# Nanobody substitutions against an Activator of Hsp90 ATPase homologue 1/2-like domain

Target sequence: MTRTLNAPRALVWKAWTEPEHIVRWWGPRNYTTKIIKQDVRVGGEWRYQQETPEGDAYVFIGKFLEVVEPEKLVNTFGVEGMFEDKTLVETHTFEERDGKTFYRSISRFDTIEERDGMVASGMEGGARESMDKLEELLADLQQA

Starting nanobody (VHH): EVQLVESGGGLVQAGGSLRLSCVASGINADVKHMAWYRQPPGNERDWVATIFNDGKFYADSVKGRFTVSRDNAKNTLYLQMNSLEPEDTATYYCWDIKKIIWGQGTLVTVSS

This is the structural model for those sequences.
Amino acid sequence: MTRTLNAPRALVWKAWTEPEHIVRWWGPRNYTTKIIKQDVRVGGEWRYQQETPEGDAYVFIGKFLEVVEPEKLVNTFGVEGMFEDKTLVETHTFEERDGKTFYRSISRFDTIEERDGMVASGMEGGARESMDKLEELLADLQQA
Amino acid sequence: EVQLVESGGGLVQAGGSLRLSCVASGINADVKHMAWYRQPPGNERDWVATIFNDGKFYADSVKGRFTVSRDNAKNTLYLQMNSLEPEDTATYYCWDIKKIIWGQGTLVTVSS
């Protein structure tokens, strides 16, 4: 996935790493995100709880594999109770161009079957909505 | 108030097949986001398989031999187990990921 974000890379990095920002953009609209852990360092854990309007909850978990501020994050991604012995690996890159940030993400799975299963789960469908919310947050943060 | 009841366990020869069922009952019960776990005798519980909407996921030890599926009209989750090995001997549990509830388990014994 790629997206040009209308913000300096330093601000985009803060939005990705600081809990007070993450709660505002991470997840589909109408869902509530709570940050349980956000330890942004190699080997650090991240753990977010997302609650649906119906009151159900999912816990998203992972570890940071690479942290190269402000240009690259690599993390694992999982859901508690879903595939605890397996994780996908997400690579996020941020490149500053003309005062804006070119964002790219790549997801890597162990097998084609796991990629196809993740697509069929519908779980990645929320990523577009989250990115839309991120653009709104970045615009809001720059109105000072 | 949601209850999960597993069935279909039993004694089977190595190389054989079994199909486990897990019936969800109660107000608002469904089987959309479910997992199978197993606990071998004297060991910790291990993840086996997950169904999340149309997505299906398997532990490496069962990949190609086990298939998870469901029948939404019957609120029933299935685990088809083929090419069974003695190492598959365990009590098998179903688990509702979002409601954090377990079934009572069904014992599978695979003899050599």

The target was an Activator of Hsp90 ATPase homologue 1/2-like C-terminal domain-containing protein from Hyphomicrobiales. The site comprised a loop from E80 to K86, strand residues Q49 and D56 to V59, and a helical patch from E113 to S121, with M123 just beyond it. Numbering is sequential along each chain, not an antibody scheme.

All structures and effects on binding were computed, not measured. Each round was compared with the baseline, the best design up to that point.

## Round 1: F52->W + K56->L

Provided F52->W + K56->L was present, the binder's predicted hold on the target loosened. In CDR2, F52 had rested against target Y58, M82, S121 and M123, while K56 only grazed target G117. The variant had no reliable pose. Tryptophan may have been too bulky, but neither substitution was tested alone.

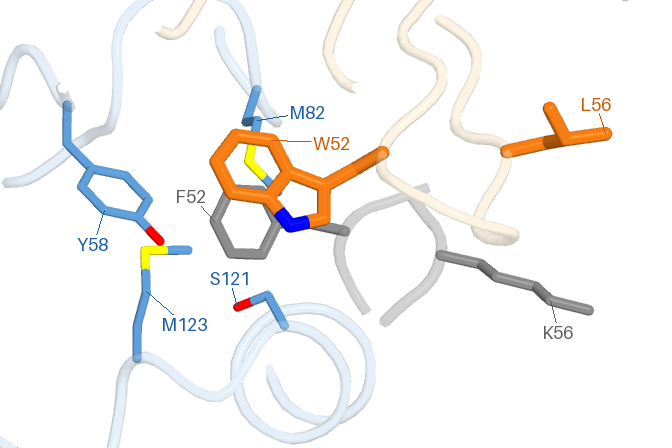
F52->W + K56->L near target Y58, M82, S121 and M123, with old side chains gray, new ones orange and target residues blue. The close-ups each come from a single predicted structure, whose polar contacts are dashed; the text follows the consensus of the predictions, so the two can differ.

## Round 2: N53->F

With N53->F, the modelled association seemed to deteriorate. This CDR2 asparagine had lain against target S121 and hydrogen-bonded to its backbone. A phenyl ring cannot make that bond, which may be partly why no dependable pose emerged.

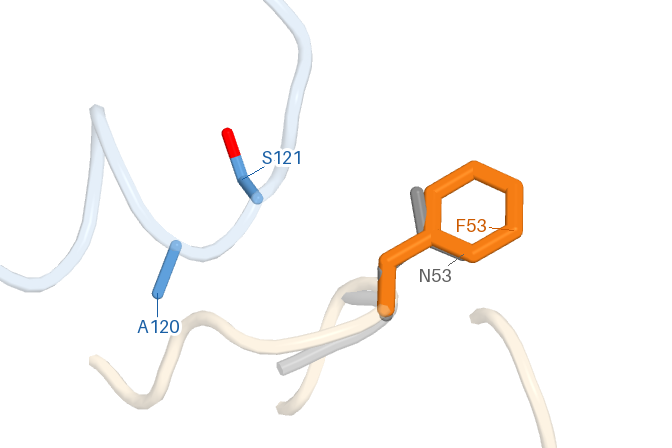
N53->F overlaid on the earlier pose, beside target A120 and S121.

## Round 3: G55->R

The G55->R variant was judged worse than the baseline in predicted binding. The CDR2 glycine had brushed target G117, A120 and S121. The new pose was uncertain, but a long, charged side chain may have been hard to fit beside this helix.

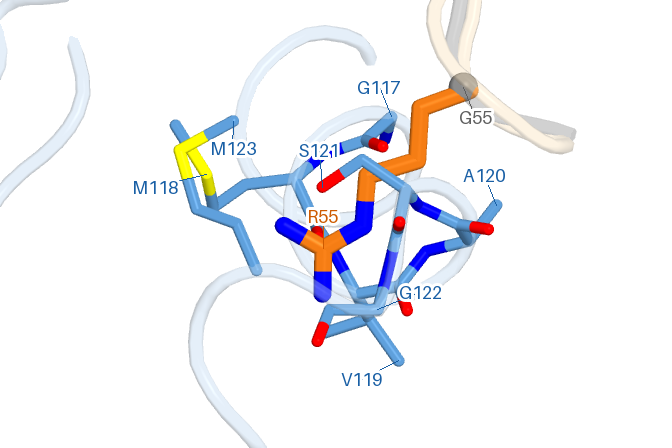
G55->R overlaid on the earlier pose, near target G117 to M123.

## Round 4: F57->M + W95->M

When F57->M + W95->M was introduced, predicted binding stayed about the same. In CDR2, M57 kept phenylalanine's contacts with target M82 and F83 but lost G117 and M118. In CDR3, position 95 shifted from target G81 to E80. Binder A35 and T50 gained contacts with G81, while hydrogen bonds to target Y58 and S121 disappeared. Gains and losses apparently cancelled, and the baseline stood.

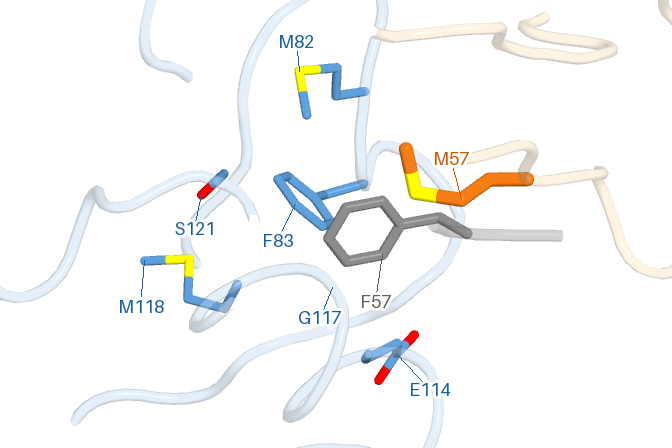
F57->M among target M82, F83, G117 and M118.

## Round 5: W95->F

With W95->F alone, the binder's predicted hold tightened. Tryptophan had packed against target G81, and phenylalanine covered both E80 and G81. Binder A35 and T50 also reached G81, suggesting that the smaller ring let the loop settle closer. The hydrogen bond to target Y58 passed from binder H33 to K98, and binder F52 lost some packing. F95 entered the baseline.

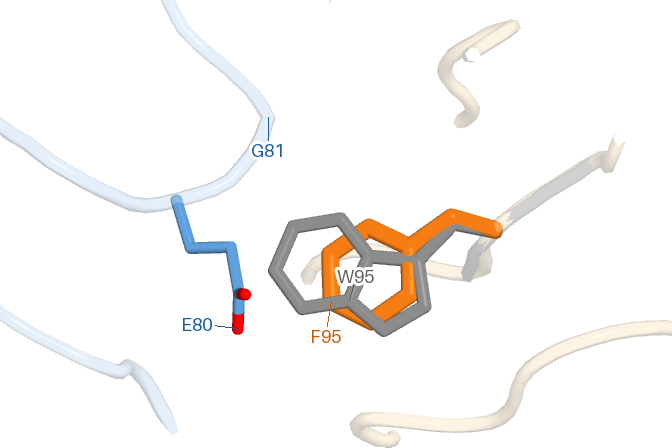
W95->F at target E80 and G81, with the old binder overlaid on the new pose.

## Round 6: F57->Y + I100->P

With F57->Y + I100->P, the modelled association seemed to improve. Y57 kept a ring against target F83. In CDR3, P100 only skimmed target Q49, A57 and V59, where isoleucine had packed. Binder I97 gained contact with target Y58 as K98 lost its hydrogen bond there. Proline may have stiffened CDR3, but the contacts did not single out either substitution. Both were carried forward.

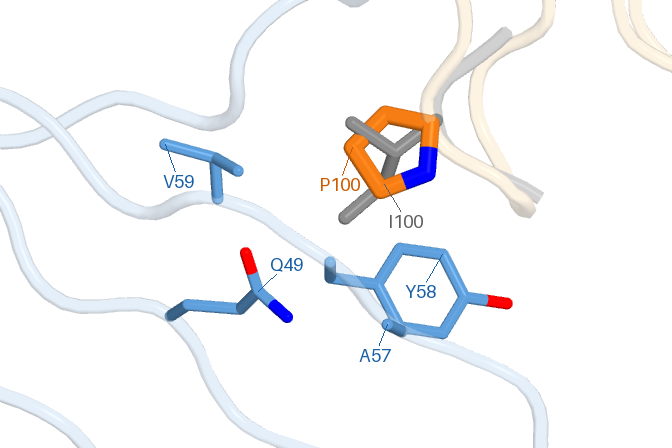
I100->P beside target Q49, A57, Y58 and V59.

## Round 7: A35->N + I97->Q

The A35->N + I97->Q variant was judged far worse in predicted binding. A35 in CDR1 had sat against target G81, and I97 in CDR3 against Y58 and G81. No reliable pose remained. Polar amides plausibly suited these close, nonpolar contacts poorly, though their separate effects were unknown.

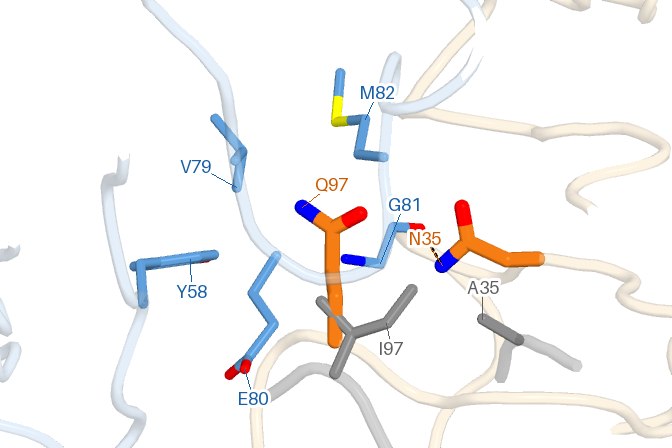
A35->N + I97->Q near target Y58, E80, G81 and M82.

## Round 8: Y57->V + K99->Y

When Y57->V + K99->Y was introduced, predicted binding weakened sharply. Y57 had leaned on target F83, whereas K99 in CDR3 hardly reached target A57. The variant could not be placed with confidence. Valine may have been too short to replace the ring, although Y99 could also have contributed.

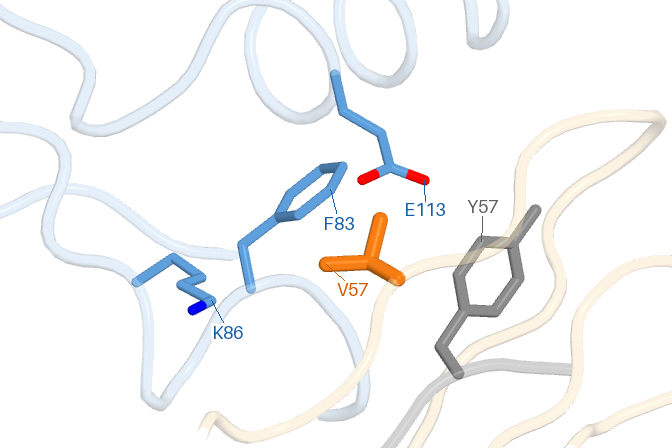
Y57->V near target F83, K86 and E113.

## Round 9: F52->Y + Y57->R

Provided F52->Y + Y57->R was present, the predicted hold loosened greatly. The two CDR2 rings had covered target M82 and F83, respectively, and the new pose was unresolved. Adding a hydroxyl and a charge to this hydrophobic patch was a plausible cause.

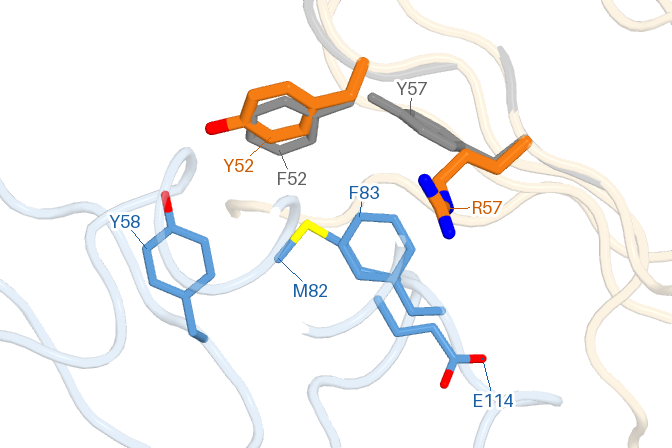
F52->Y + Y57->R overlaid on the earlier pose, near target Y58, M82 and F83.

## Round 10: Y58->H + F95->T

With Y58->H + F95->T, the modelled association seemed to deteriorate severely. Binder position 58, in CDR2, had no persistent target contact before or after. T95 lost phenylalanine's packing on target E80 and G81, binder A35 and Y37 left G81, and binder I97 left target Y58. This pointed to the small, polar threonine, without isolating it.

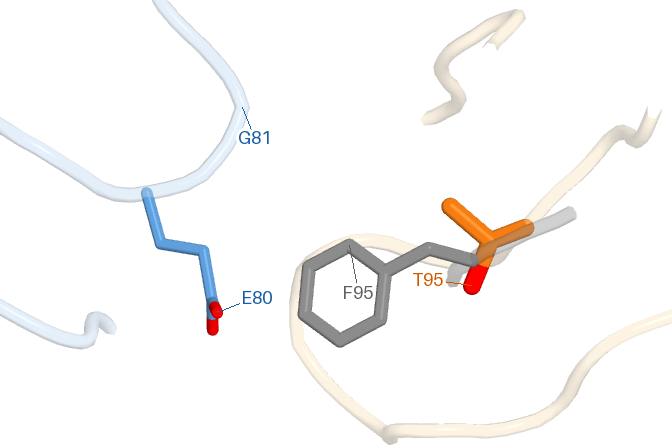
F95->T beside target E80 and G81.

## Round 11: T50->V

The T50->V variant was judged better in predicted binding. The CDR2 threonine had hydrogen-bonded to the backbone of target G81, while the similarly shaped valine only brushed G81 and M82. Binder framework residue W47 now packed against G81 and bonded to its backbone, and binder H33 regained its bond to target Y58. Removing the hydroxyl may have freed the loop for a better partner. V50 joined the baseline.

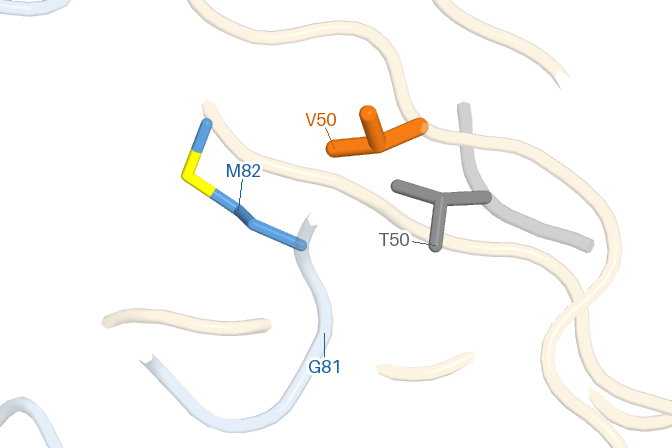
T50->V next to target G81 and M82.

## Round 12: A35->G + Y58->R

When A35->G + Y58->R was introduced, predicted binding weakened greatly, with no trustworthy pose. Glycine removed the methyl group that had met target G81. Binder Y58 had only grazed target D85, and the possibility of an arginine salt bridge there did not rescue the pair.

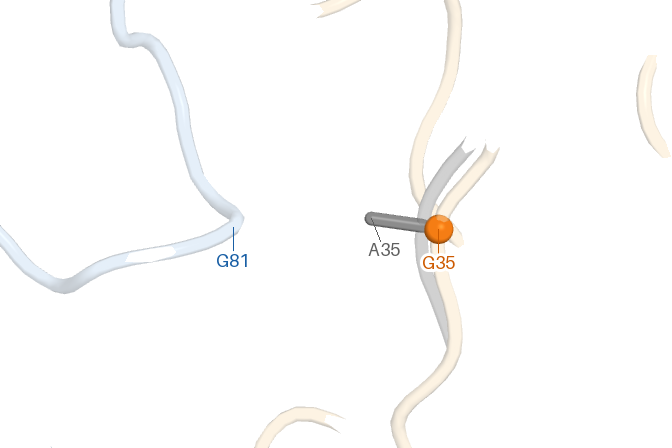
A35->G overlaid on the earlier pose, beside target G81.

## Round 13: F95->I + I97->Q

Provided F95->I + I97->Q was present, the predicted hold loosened drastically. These CDR3 residues had together covered target Y58, E80 and G81, and the variant found no settled pose. Both variants containing Q97 fared badly, but each carried a second substitution, here the loss of a flat ring.

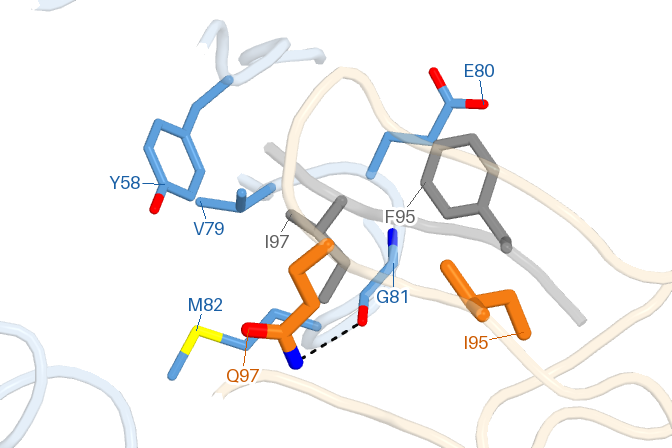
F95->I + I97->Q near target Y58, E80, G81 and M82.

## Round 14: K98->R

With K98->R, the modelled association seemed to deteriorate sharply. The CDR3 lysine had packed along target D56 and Y58, formed a salt bridge with D56, and made a backbone-to-backbone hydrogen bond with target A57. Arginine kept the charge yet gave no reliable pose, so its broader tip may not have fitted.

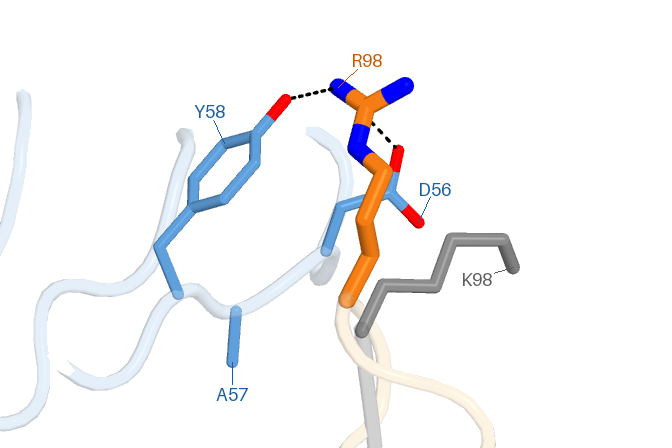
K98->R at target D56, A57 and Y58.

## Round 15: Y57->L

The Y57->L variant was judged far worse in predicted binding. Leucine still touched target F83 but traded G117 for E113 and E114. Binder W47 lost its packing on target M82 and F83, which apparently outweighed new contacts from binder V50 and K99. Since methionine had been tolerated in round 4, leucine's branched shape may have mattered more than the missing ring.

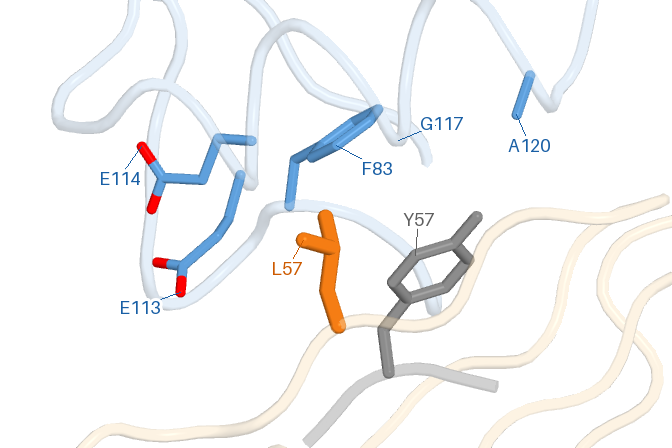
Y57->L among target F83, E113, E114 and G117.

## Round 16: H33->K + G55->N

When H33->K + G55->N was introduced, predicted binding improved. In CDR1, K33 hydrogen-bonded to target Y58 as histidine had. N55 lightly touched target A120, where glycine no longer had a lasting contact, and binder K98 lost its salt bridge with target D56. These contacts did not explain the gain. Both substitutions were kept.

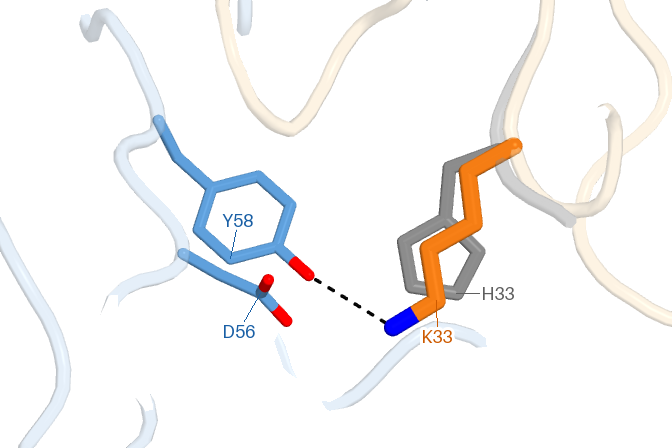
H33->K near target D56 and Y58.

## The resulting design

The best design carried H33->K + T50->V + G55->N + F57->Y + W95->F + I100->P. It was predicted to bind far better than the start, with a confidently modelled interface.

Final sequence: EVQLVESGGGLVQAGGSLRLSCVASGINADVKKMAWYRQPPGNERDWVAVIFNDNKYYADSVKGRFTVSRDNAKNTLYLQMNSLEPEDTATYYCFDIKKPIWGQGTLVTVSS

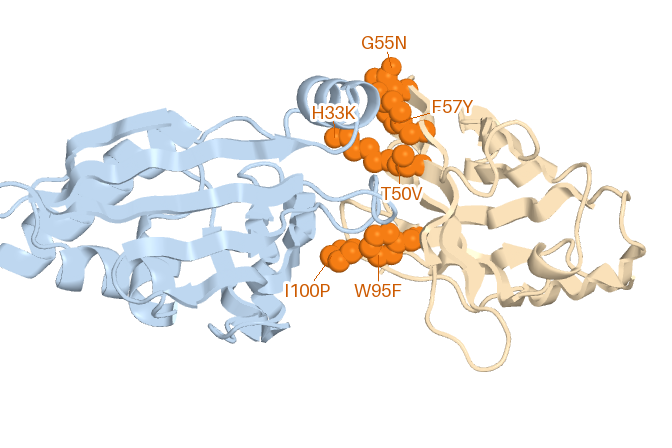
The final complex, with the target pale blue, the binder pale orange and substituted side chains as orange spheres.

## What the predictions favored

The predictions favored a close enclosure of target G81, whose lack of a side chain leaves its backbone accessible. Binder A35, F95 and I97 supplied nonpolar packing, while framework Y37 and W47 both packed against it and hydrogen-bonded to its backbone. Valine was preferred to threonine at binder 50, and phenylalanine to tryptophan at 95.

Target M82 and F83 were best served by the aromatic binder residues W47, F52 and Y57. On the strand, binder K33 hydrogen-bonded to target Y58, K98 lay along D56 and Y58, and P100 met A57 and V59. At the edge, binder D60 and K63 formed salt bridges with target K86 and E113, respectively.

The clearest things to avoid were the single substitutions Y57->L and K98->R, followed by N53->F and G55->R. Paired substitutions also argued, less directly, against polar residues at binder 35, 95 and 97, and against replacing A35 with glycine or enlarging F52.